The target is a SET domain-containing protein-lysine N-methyltransferase from Verrucomicrobiota, or possibly one domain of it. The binder is a 113-residue nanobody.

Target sequence: MSKIQKWTAEDFEIRTSTIEGAGMGLFARHAIGKEDTIGYYTGEVITEKEFHDPNRPFSAYVMWVTKDHILVGEGPKANYTRYINHDDEPNAFLVVSSRWKTARFQALRDIEPGEEILFDYGEDYWE

Starting nanobody: EVQLVESGGGVVQPGGSLRLSCVASRISLRHLLTAWYRQTPGNQRDWLATIIGSSFTSYADSVKGRFTVSRDNAKNTVYLQMNSLRPEDTALYYCRDLNYDYWGQGTLVTVSS

Predicted complex (target, then binder):
Amino acid sequence: MSKIQKWTAEDFEIRTSTIEGAGMGLFARHAIGKEDTIGYYTGEVITEKEFHDPNRPFSAYVMWVTKDHILVGEGPKANYTRYINHDDEPNAFLVVSSRWKTARFQALRDIEPGEEILFDYGEDYWE
Amino acid sequence: EVQLVESGGGVVQPGGSLRLSCVASRISLRHLLTAWYRQTPGNQRDWLATIIGSSFTSYADSVKGRFTVSRDNAKNTVYLQMNSLRPEDTALYYCRDLNYDYWGQGTLVTVSS
Repeated sequence: MSKIQKWTAEDFEIRTSTIEGAGMGLFARHAIGKEDTIGYYTGEVITEKEFHDPNRPFSAYVMWVTKDHILVGEGPKANYTRYINHDDEPNAFLVVSSRWKTARFQALRDIEPGEEILFDYGEDYWE
Repeated sequence: EVQLVESGGGVVQPGGSLRLSCVASRISLRHLLTAWYRQTPGNQRDWLATIIGSSFTSYADSVKGRFTVSRDNAKNTVYLQMNSLRPEDTALYYCRDLNYDYWGQGTLVTVSS
């Protein structure tokens, strides 16, 4: 029996964001229930010192888990959650676990098909 | 165009304090990652402190315990409170938006007798 994962990449659509100037966004294909895990942010792991190295190319696609565990959502290690944009009126929230070295998005409320997934970075939850 | 403007720099004696401000236009800092850096002539910019979201902060070892980063969402402003200043803290201080990689123009801090 394989692991059962409720929501995966094929359950979302990447298209032009509803947020002006944000580029591409992530949209629900199906109804997503309140508190469902939408996905985990993935990517290359770097430290904050490495992030601030002037020789390192800048990327806007980063997720701070701890000082020494920053996920860079570029390249083949990244997944669909890199397309989740932030907004003042979010429908998802970020849960960060320093113990498990993870950052995951959960639905803040029921999300209807066709809605863009949006979170408020300023309202994230730290475990 | 996004603009970040630092202020609060000046001349202060060793052991003194200053509070720097970084005010943003055309973006809200409460939803963005903001960091402070400093630069001396002929050197790369050194990272000092980062504020993420509402309350998460991180500091370089060289300033930990002396500098505090904070945010006032009503004023769209990020602060750097600098205490116990030393001559080696003399530098041009920058704020940086980490979501879109915008930099301010810098504010000069001089620590000397």

The site on the target spans a helical patch (E48, F51, H52), a strand (W64 to T66) and loops that mix aromatic residues (F58, H86, Y121, W126) with acidic ones (D88, D120, D124). Residues are numbered sequentially along each chain, not by an antibody scheme. All complexes here are modeled, and all binding outcomes are predicted from them rather than measured. Each variant is built from and compared with the incumbent, the best design so far.

## Variant 1: L32→Y, F56→I, R96→G

In the starting binder, L32 rests on target H86, F56 on target W126 and R96 on target F58. The variant carrying L32→Y, F56→I and R96→G is predicted to lose a great deal of affinity. No reliable pose emerges, and the loss cannot be assigned to any one mutation.

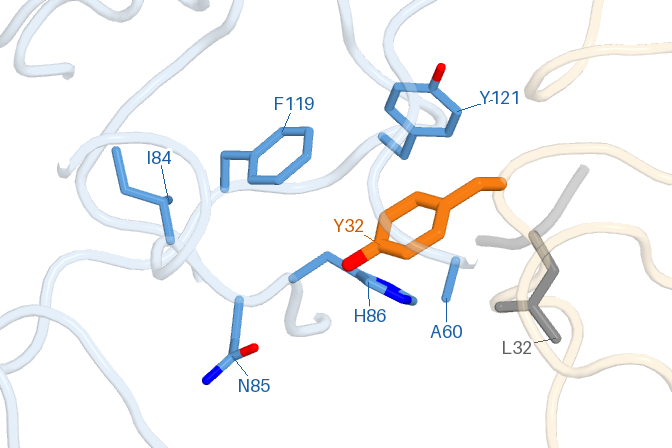
L32→Y overlaid on the earlier pose, with the old side chain gray, the new one orange and target residues, including H86, F119 and Y121, blue. Only one of the repeated predictions is pictured each time, with dashes for its possible hydrogen bonds; some don't hold up in repeat predictions, and the text doesn't count them.

## Variant 2: I52→F, G53→T, D101→T

Binder I52 lies against target W64, G53 grazes target Y121 and G122, and D101 meets target F58. The predicted verdict on I52→F, G53→T and D101→T is sharply reduced binding. The placement of the binder becomes uncertain. Added bulk may crowd CDR2, but the CDR3 mutation could equally be responsible.

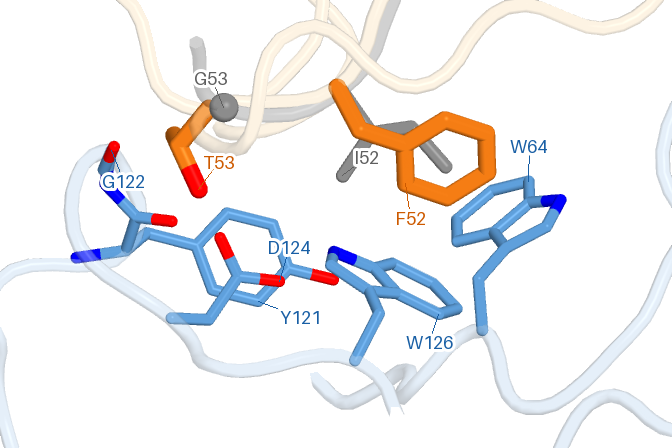
I52→F and G53→T overlaid on the earlier pose, with target W64, Y121 and G122.

## Variant 3: H31→L

H31→L replaces a CDR1 histidine that hydrogen-bonds to target D88 and D120. The computed verdict is a gain, and this variant becomes the incumbent. L31 makes no lasting contact. Elsewhere, binder T50 gains a hydrogen bond to target H52, while binder L33 leaves target W64. The histidine's bonds appear dispensable, and the benefit may come from a resettling of the interface.

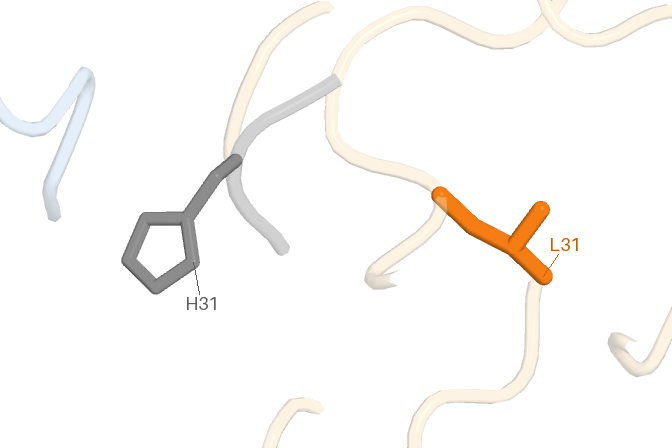
H31→L with the old binder overlaid on the new pose and no target residue near enough to draw.

## Variant 4: T50→W

T50 in CDR2 hydrogen-bonds to target E48 and H52 and sits against target W64. Should the binder carry T50→W, its affinity is expected to fall steeply. The complex has no dependable pose. Tryptophan lacks threonine's hydroxyl and is probably too large for this spot between helix and strand.

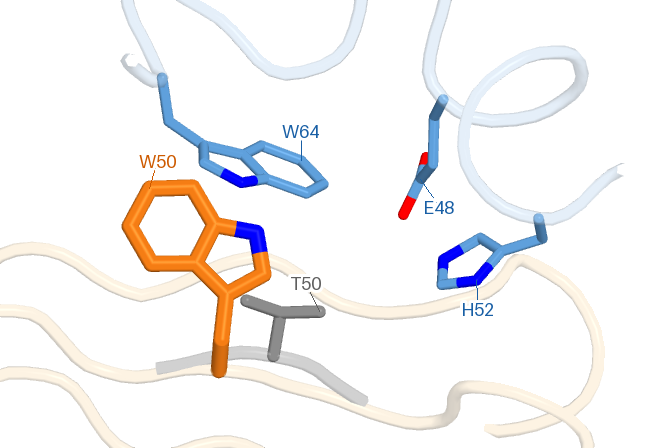
T50→W with target E48, H52 and W64.

## Variant 5: F56→S

F56→S removes a CDR2 ring that lies against target W64, Y125 and W126. From what the model says, it likely diminishes binding. Serine only brushes W126. Binder L33 regains target W64, but binder Y37 stops packing against target H52. A small polar residue presumably cannot cover this aromatic cluster as phenylalanine does.

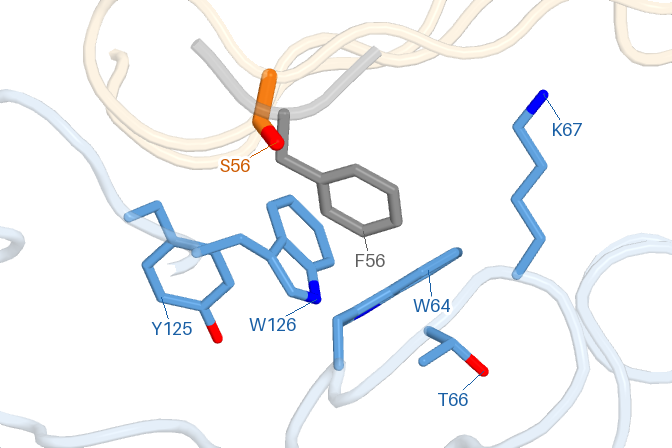
F56→S with target W64, Y125 and W126.

## Variant 6: R30→K

R30 in CDR1 forms salt bridges with target D88 and D120, and both touches and hydrogen-bonds to target H86. With R30→K, predicted binding holds about steady, so the incumbent keeps arginine. Lysine retains only the bridge to D88, suggesting that a positive charge there supplies most of what this position offers.

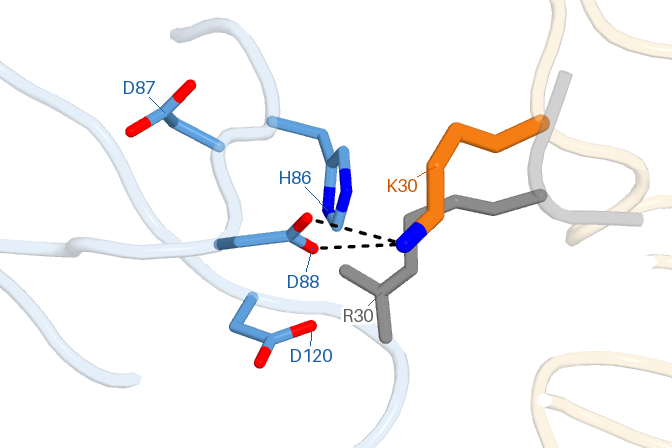
R30→K with target H86, D88 and D120.

## Variant 7: R30→K, S58→Y, N99→Q

R30→K returns alongside S58→Y, at a CDR2 serine hydrogen-bonded to target E48, and N99→Q, at a CDR3 residue that skims target A60. This variant is predicted to lose affinity. K30 again bridges only to D88, and Q99 lightly touches target A60, H86 and Y121. Y58 trades the E48 bond for packing against target T66 and K67, and binder K64 no longer sits near the like charge of K67. Since R30→K alone is neutral, the lost E48 bond is a plausible cause, though it is not isolated.

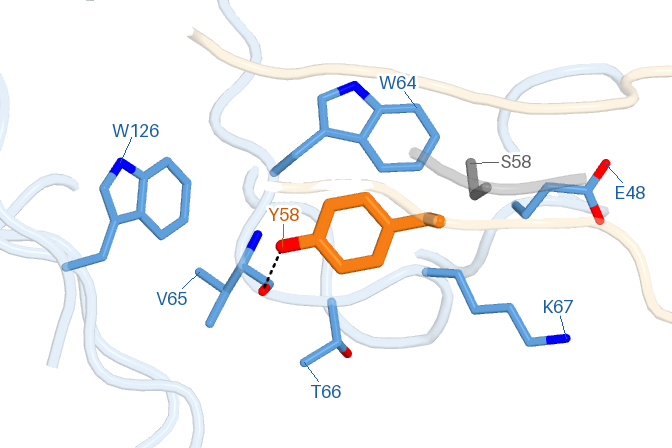
S58→Y with target E48, T66 and K67.

## Variant 8: N99→R

N99→R puts a long, positive side chain in CDR3, where asparagine only skims target A60. The predicted verdict is greatly improved binding, and R99 joins L31 in the incumbent. Arginine lies against target H86 and hydrogen-bonds to it. Binder L32 also gains contact with target G122, binder T50 packs against target E48, and binder S54 makes a backbone hydrogen bond to target D124. The larger side chain may both reach H86 and help seat the other loops.

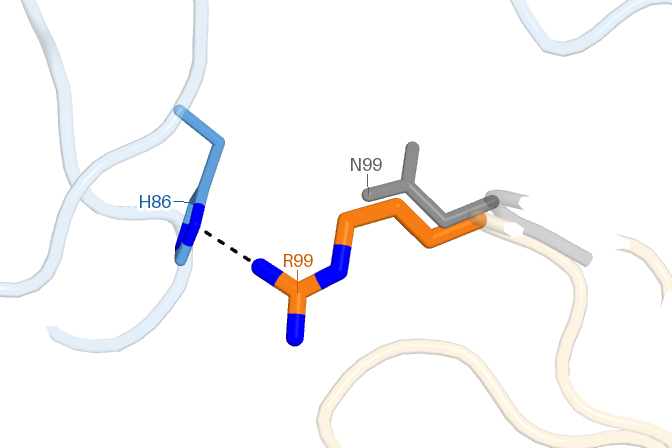
N99→R with target H86.

## Variant 9: D101→G

D101→G removes a CDR3 side chain that rests on target F58. The computed verdict is a large loss. Glycine hardly reaches F58, and binder L32, S54 and S55 lose contacts with target G122, D124 and W126, respectively. Lost packing and a more flexible backbone may unsettle the interface well beyond CDR3.

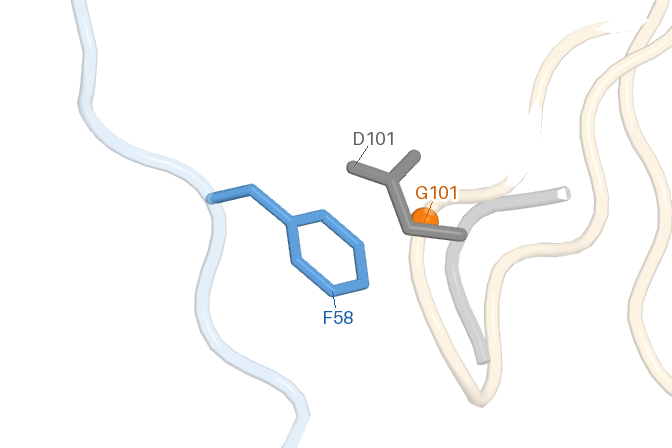
D101→G with target F58.

## Variant 10: S55→D

S55 in CDR2 leans on target W126. Should the binder carry S55→D, its modeled affinity drops sharply. Aspartate finds no stable partner, neighboring S54 loses its hydrogen bonds to target D124, and binder T50 stops packing against target E48. Repulsion between the new carboxylate and D124 is a likely explanation.

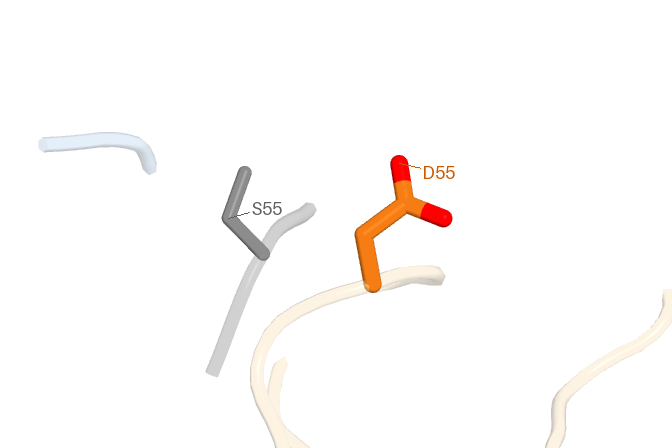
S55→D with the old binder overlaid on the new pose and no target residue near enough to draw.

## Variant 11: D101→S

D101→S places a small, neutral side chain where aspartate meets target F58. The model indicates that it likely diminishes binding, though less than glycine does. Serine still touches F58, but binder T50 and S55 lose their packing against target E48 and W126, and binder Y59 loses its backbone hydrogen bond to target K67. Touching F58 seems insufficient, so the side chain's size or shape may also matter.

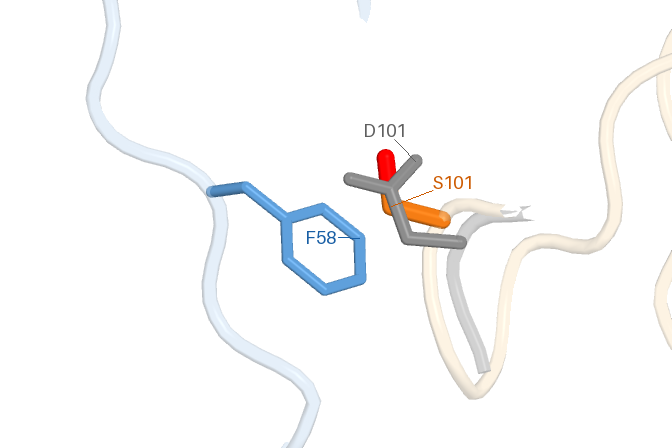
D101→S with target F58.

## Variant 12: L33→Y

L33 in CDR1 sits against target Y121. With L33→Y, predicted binding weakens. Tyrosine keeps Y121 and adds target W64, and binder R99 also reaches Y121, while binder T50 loses its packing against target E48. The added contacts do not explain the decline, although the ring may nudge T50 out of place.

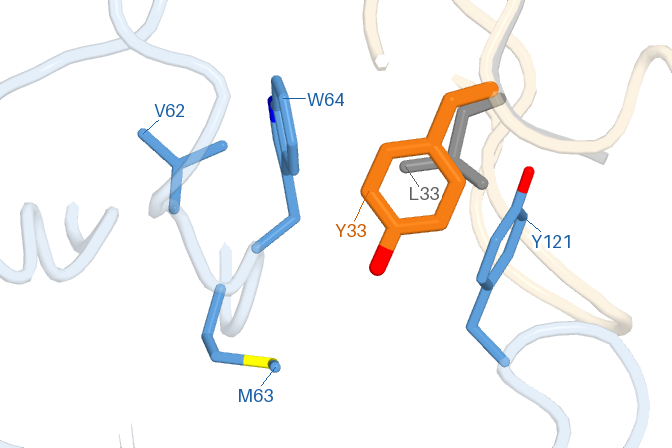
L33→Y with target V62, W64 and Y121.

## Variant 13: Y100→V

Y100 in CDR3 makes only glancing contact with target F58. The Y100→V variant is expected to keep roughly the incumbent's affinity, and it is not carried forward. Valine has no persistent contact. Binder S55 switches from packing to hydrogen bonding with target W126, and binder R99 stops packing against target H86. The ring at position 100 appears to contribute little.

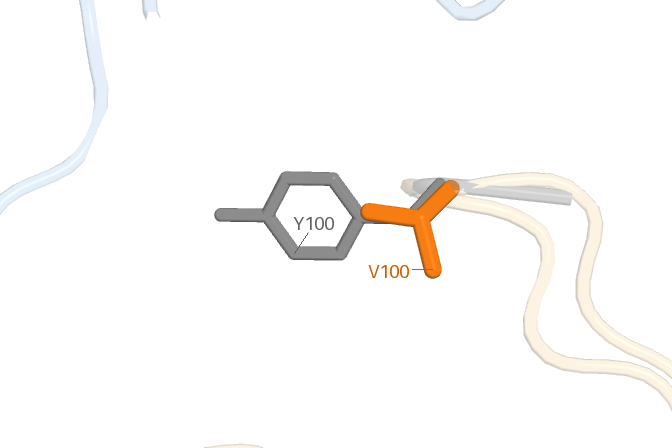
Y100→V, with no target residue near enough to draw.

## Variant 14: R30→T, S58→D, D101→Q

Binder R30 pairs with target D88 and D120, S58 bonds to target E48, and D101 rests on target F58. The predicted verdict on R30→T, S58→D and D101→Q is severely reduced binding, with no trustworthy pose. Removing a positive charge from one acidic patch and adding a negative charge beside another could both hurt, but the mutations' effects cannot be separated.

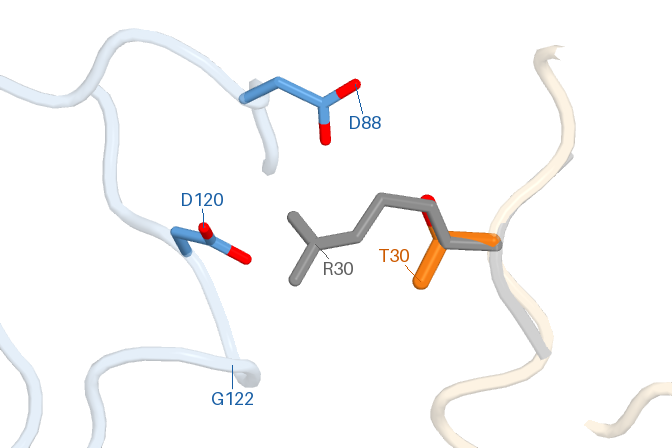
R30→T overlaid on the earlier pose, with target D88, D120 and G122.

## Variant 15: T57→I, R99→Y, D101→N

T57→I alters a CDR2 residue with no regular target contact. In CDR3, R99→Y replaces the arginine bonded to target H86, and D101→N neutralizes the residue on target F58. The computed verdict is a gain, and all three enter the incumbent.

I57 still has no steady partner, Y99 only grazes target F58, A60 and H86, and N101 stays against F58. These contacts do not account for the gain, and no single mutation can take the credit. Asparagine may preserve a fit that glycine and serine cannot, since it nearly matches aspartate in shape. The H86 hydrogen bond is evidently not essential in this combination.

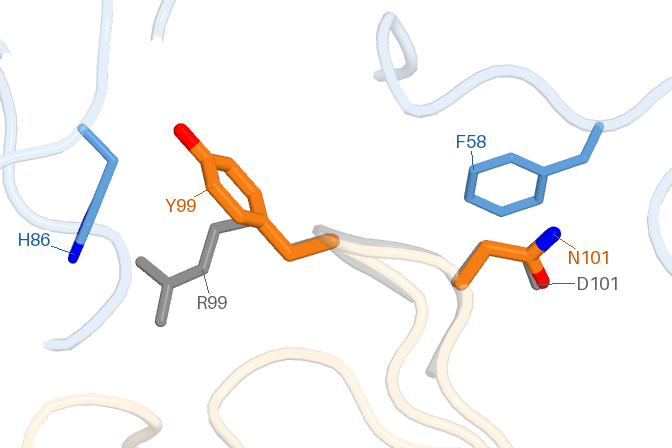
R99→Y and D101→N with target F58 and H86.

## Variant 16: R96→K, L98→Y, N101→G

In CDR3, R96 and N101 both contact target F58, while L98 nestles against target F51 and W64. Should the binder carry R96→K, L98→Y and N101→G, its affinity is predicted to fall a long way. No convincing pose remains. Glycine at 101 is already costly alone in an earlier incumbent, making it a suspect, and tyrosine may also overfill the space at 98.

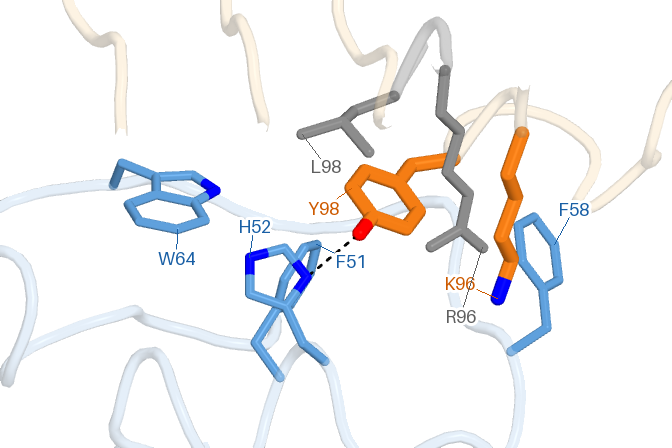
L98→Y and R96→K with target F51, H52, F58 and W64.

## Variant 17: L33→K

L33→K introduces a charge where the CDR1 leucine meets target Y121. According to the model, it likely weakens binding. Lysine still lies against Y121 and binder Y99 joins it, but binder I52 loses Y121 and binder R96 loses target F58. With tyrosine also unfavorable, this position seems to suit a medium-sized, nonpolar side chain.

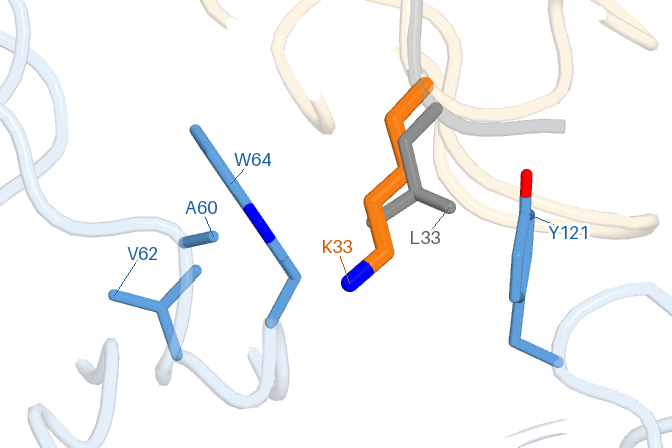
L33→K with target A60, V62, W64 and Y121.

## Variant 18: S55→W

S55→W greatly enlarges the CDR2 residue that leans on target W126. With this mutation, modeled binding holds about steady, and the incumbent keeps serine. Tryptophan hydrogen-bonds to the backbone of target W64 and contacts target L94, V96 and Y121. Binder F56 exchanges target W126 for K67, binder I52 loses Y121, and binder S54 loses its backbone bond to target D124. The new interactions appear to offset those they displace.

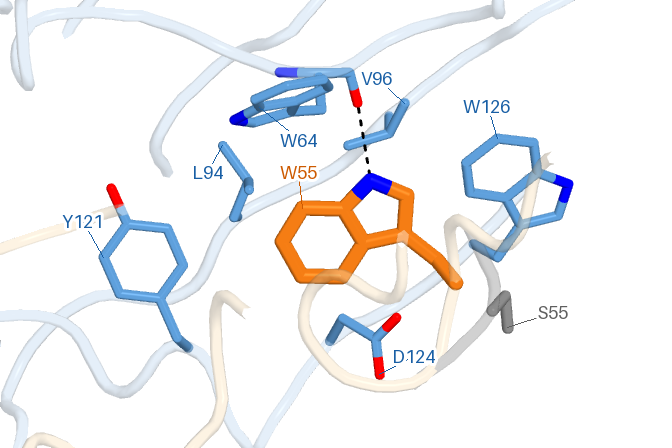
S55→W with target W64, L94, V96, Y121 and W126.

## Variant 19: R30→K, L32→S, S54→I

Binder R30 bridges to target D88 and D120, L32 covers target Y121 and G122, and S54 hydrogen-bonds to target D124. The variant with R30→K, L32→S and S54→I is predicted to lose much of its affinity, and it cannot be placed reliably. Because R30→K alone is neutral in an earlier incumbent, suspicion falls on the loss of leucine's nonpolar surface, serine's hydroxyl, or both.

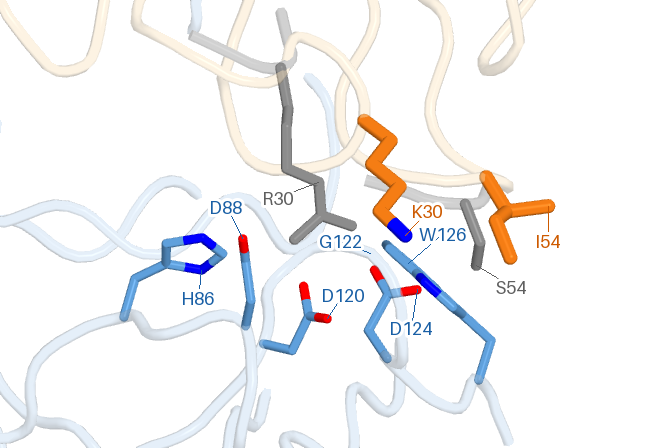
R30→K and S54→I overlaid on the earlier pose, with target D88, D120 and D124.

## The resulting design

Variant 15 is the best overall, with predicted binding far better than that of the starting nanobody. Its net mutations are H31→L, T57→I, N99→Y and D101→N, and its interface is modeled with confidence.

Final nanobody: EVQLVESGGGVVQPGGSLRLSCVASRISLRLLLTAWYRQTPGNQRDWLATIIGSSFISYADSVKGRFTVSRDNAKNTVYLQMNSLRPEDTALYYCRDLYYNYWGQGTLVTVSS

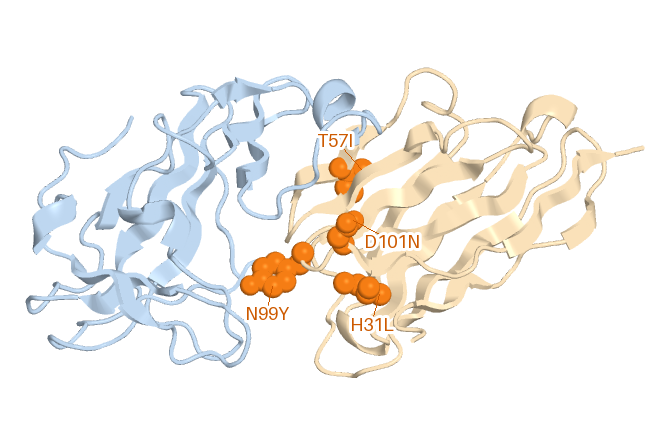
The whole final complex, with the target pale blue, the binder pale orange and side chains that differ from the start as orange spheres.

## What this target wants

The predictions favor nonpolar cover for the target's aromatic residues. Single mutations support phenylalanine at binder position 56, against target W64 and W126, and leucine at 33, against target Y121. Binder L32, I52 and L98 extend that cover, and R96 meets target F58, though these are changed only in combinations. Position 101, also on F58, does best with aspartate or asparagine. Framework Y37 and W47 hold target H52, and Q44 meets target P54, but none is varied.

The target's acidic residues appear to want positive charge or small hydrogen-bond donors: arginine or lysine at binder position 30 for D88, T50 and S58 for E48, and S54 for D124. Leucine is favored over histidine at 31 despite making no steady contact. At 99, arginine beats asparagine, and tyrosine does well in the company of I57 and N101.

The predictions argue against tryptophan at 50, aspartate at 55, serine at 56, tyrosine or lysine at 33, and glycine or serine at 101. Larger side chains at 33 and 55 add contacts without improving predicted binding, so a mutation is best judged by what it displaces as well as by what it touches.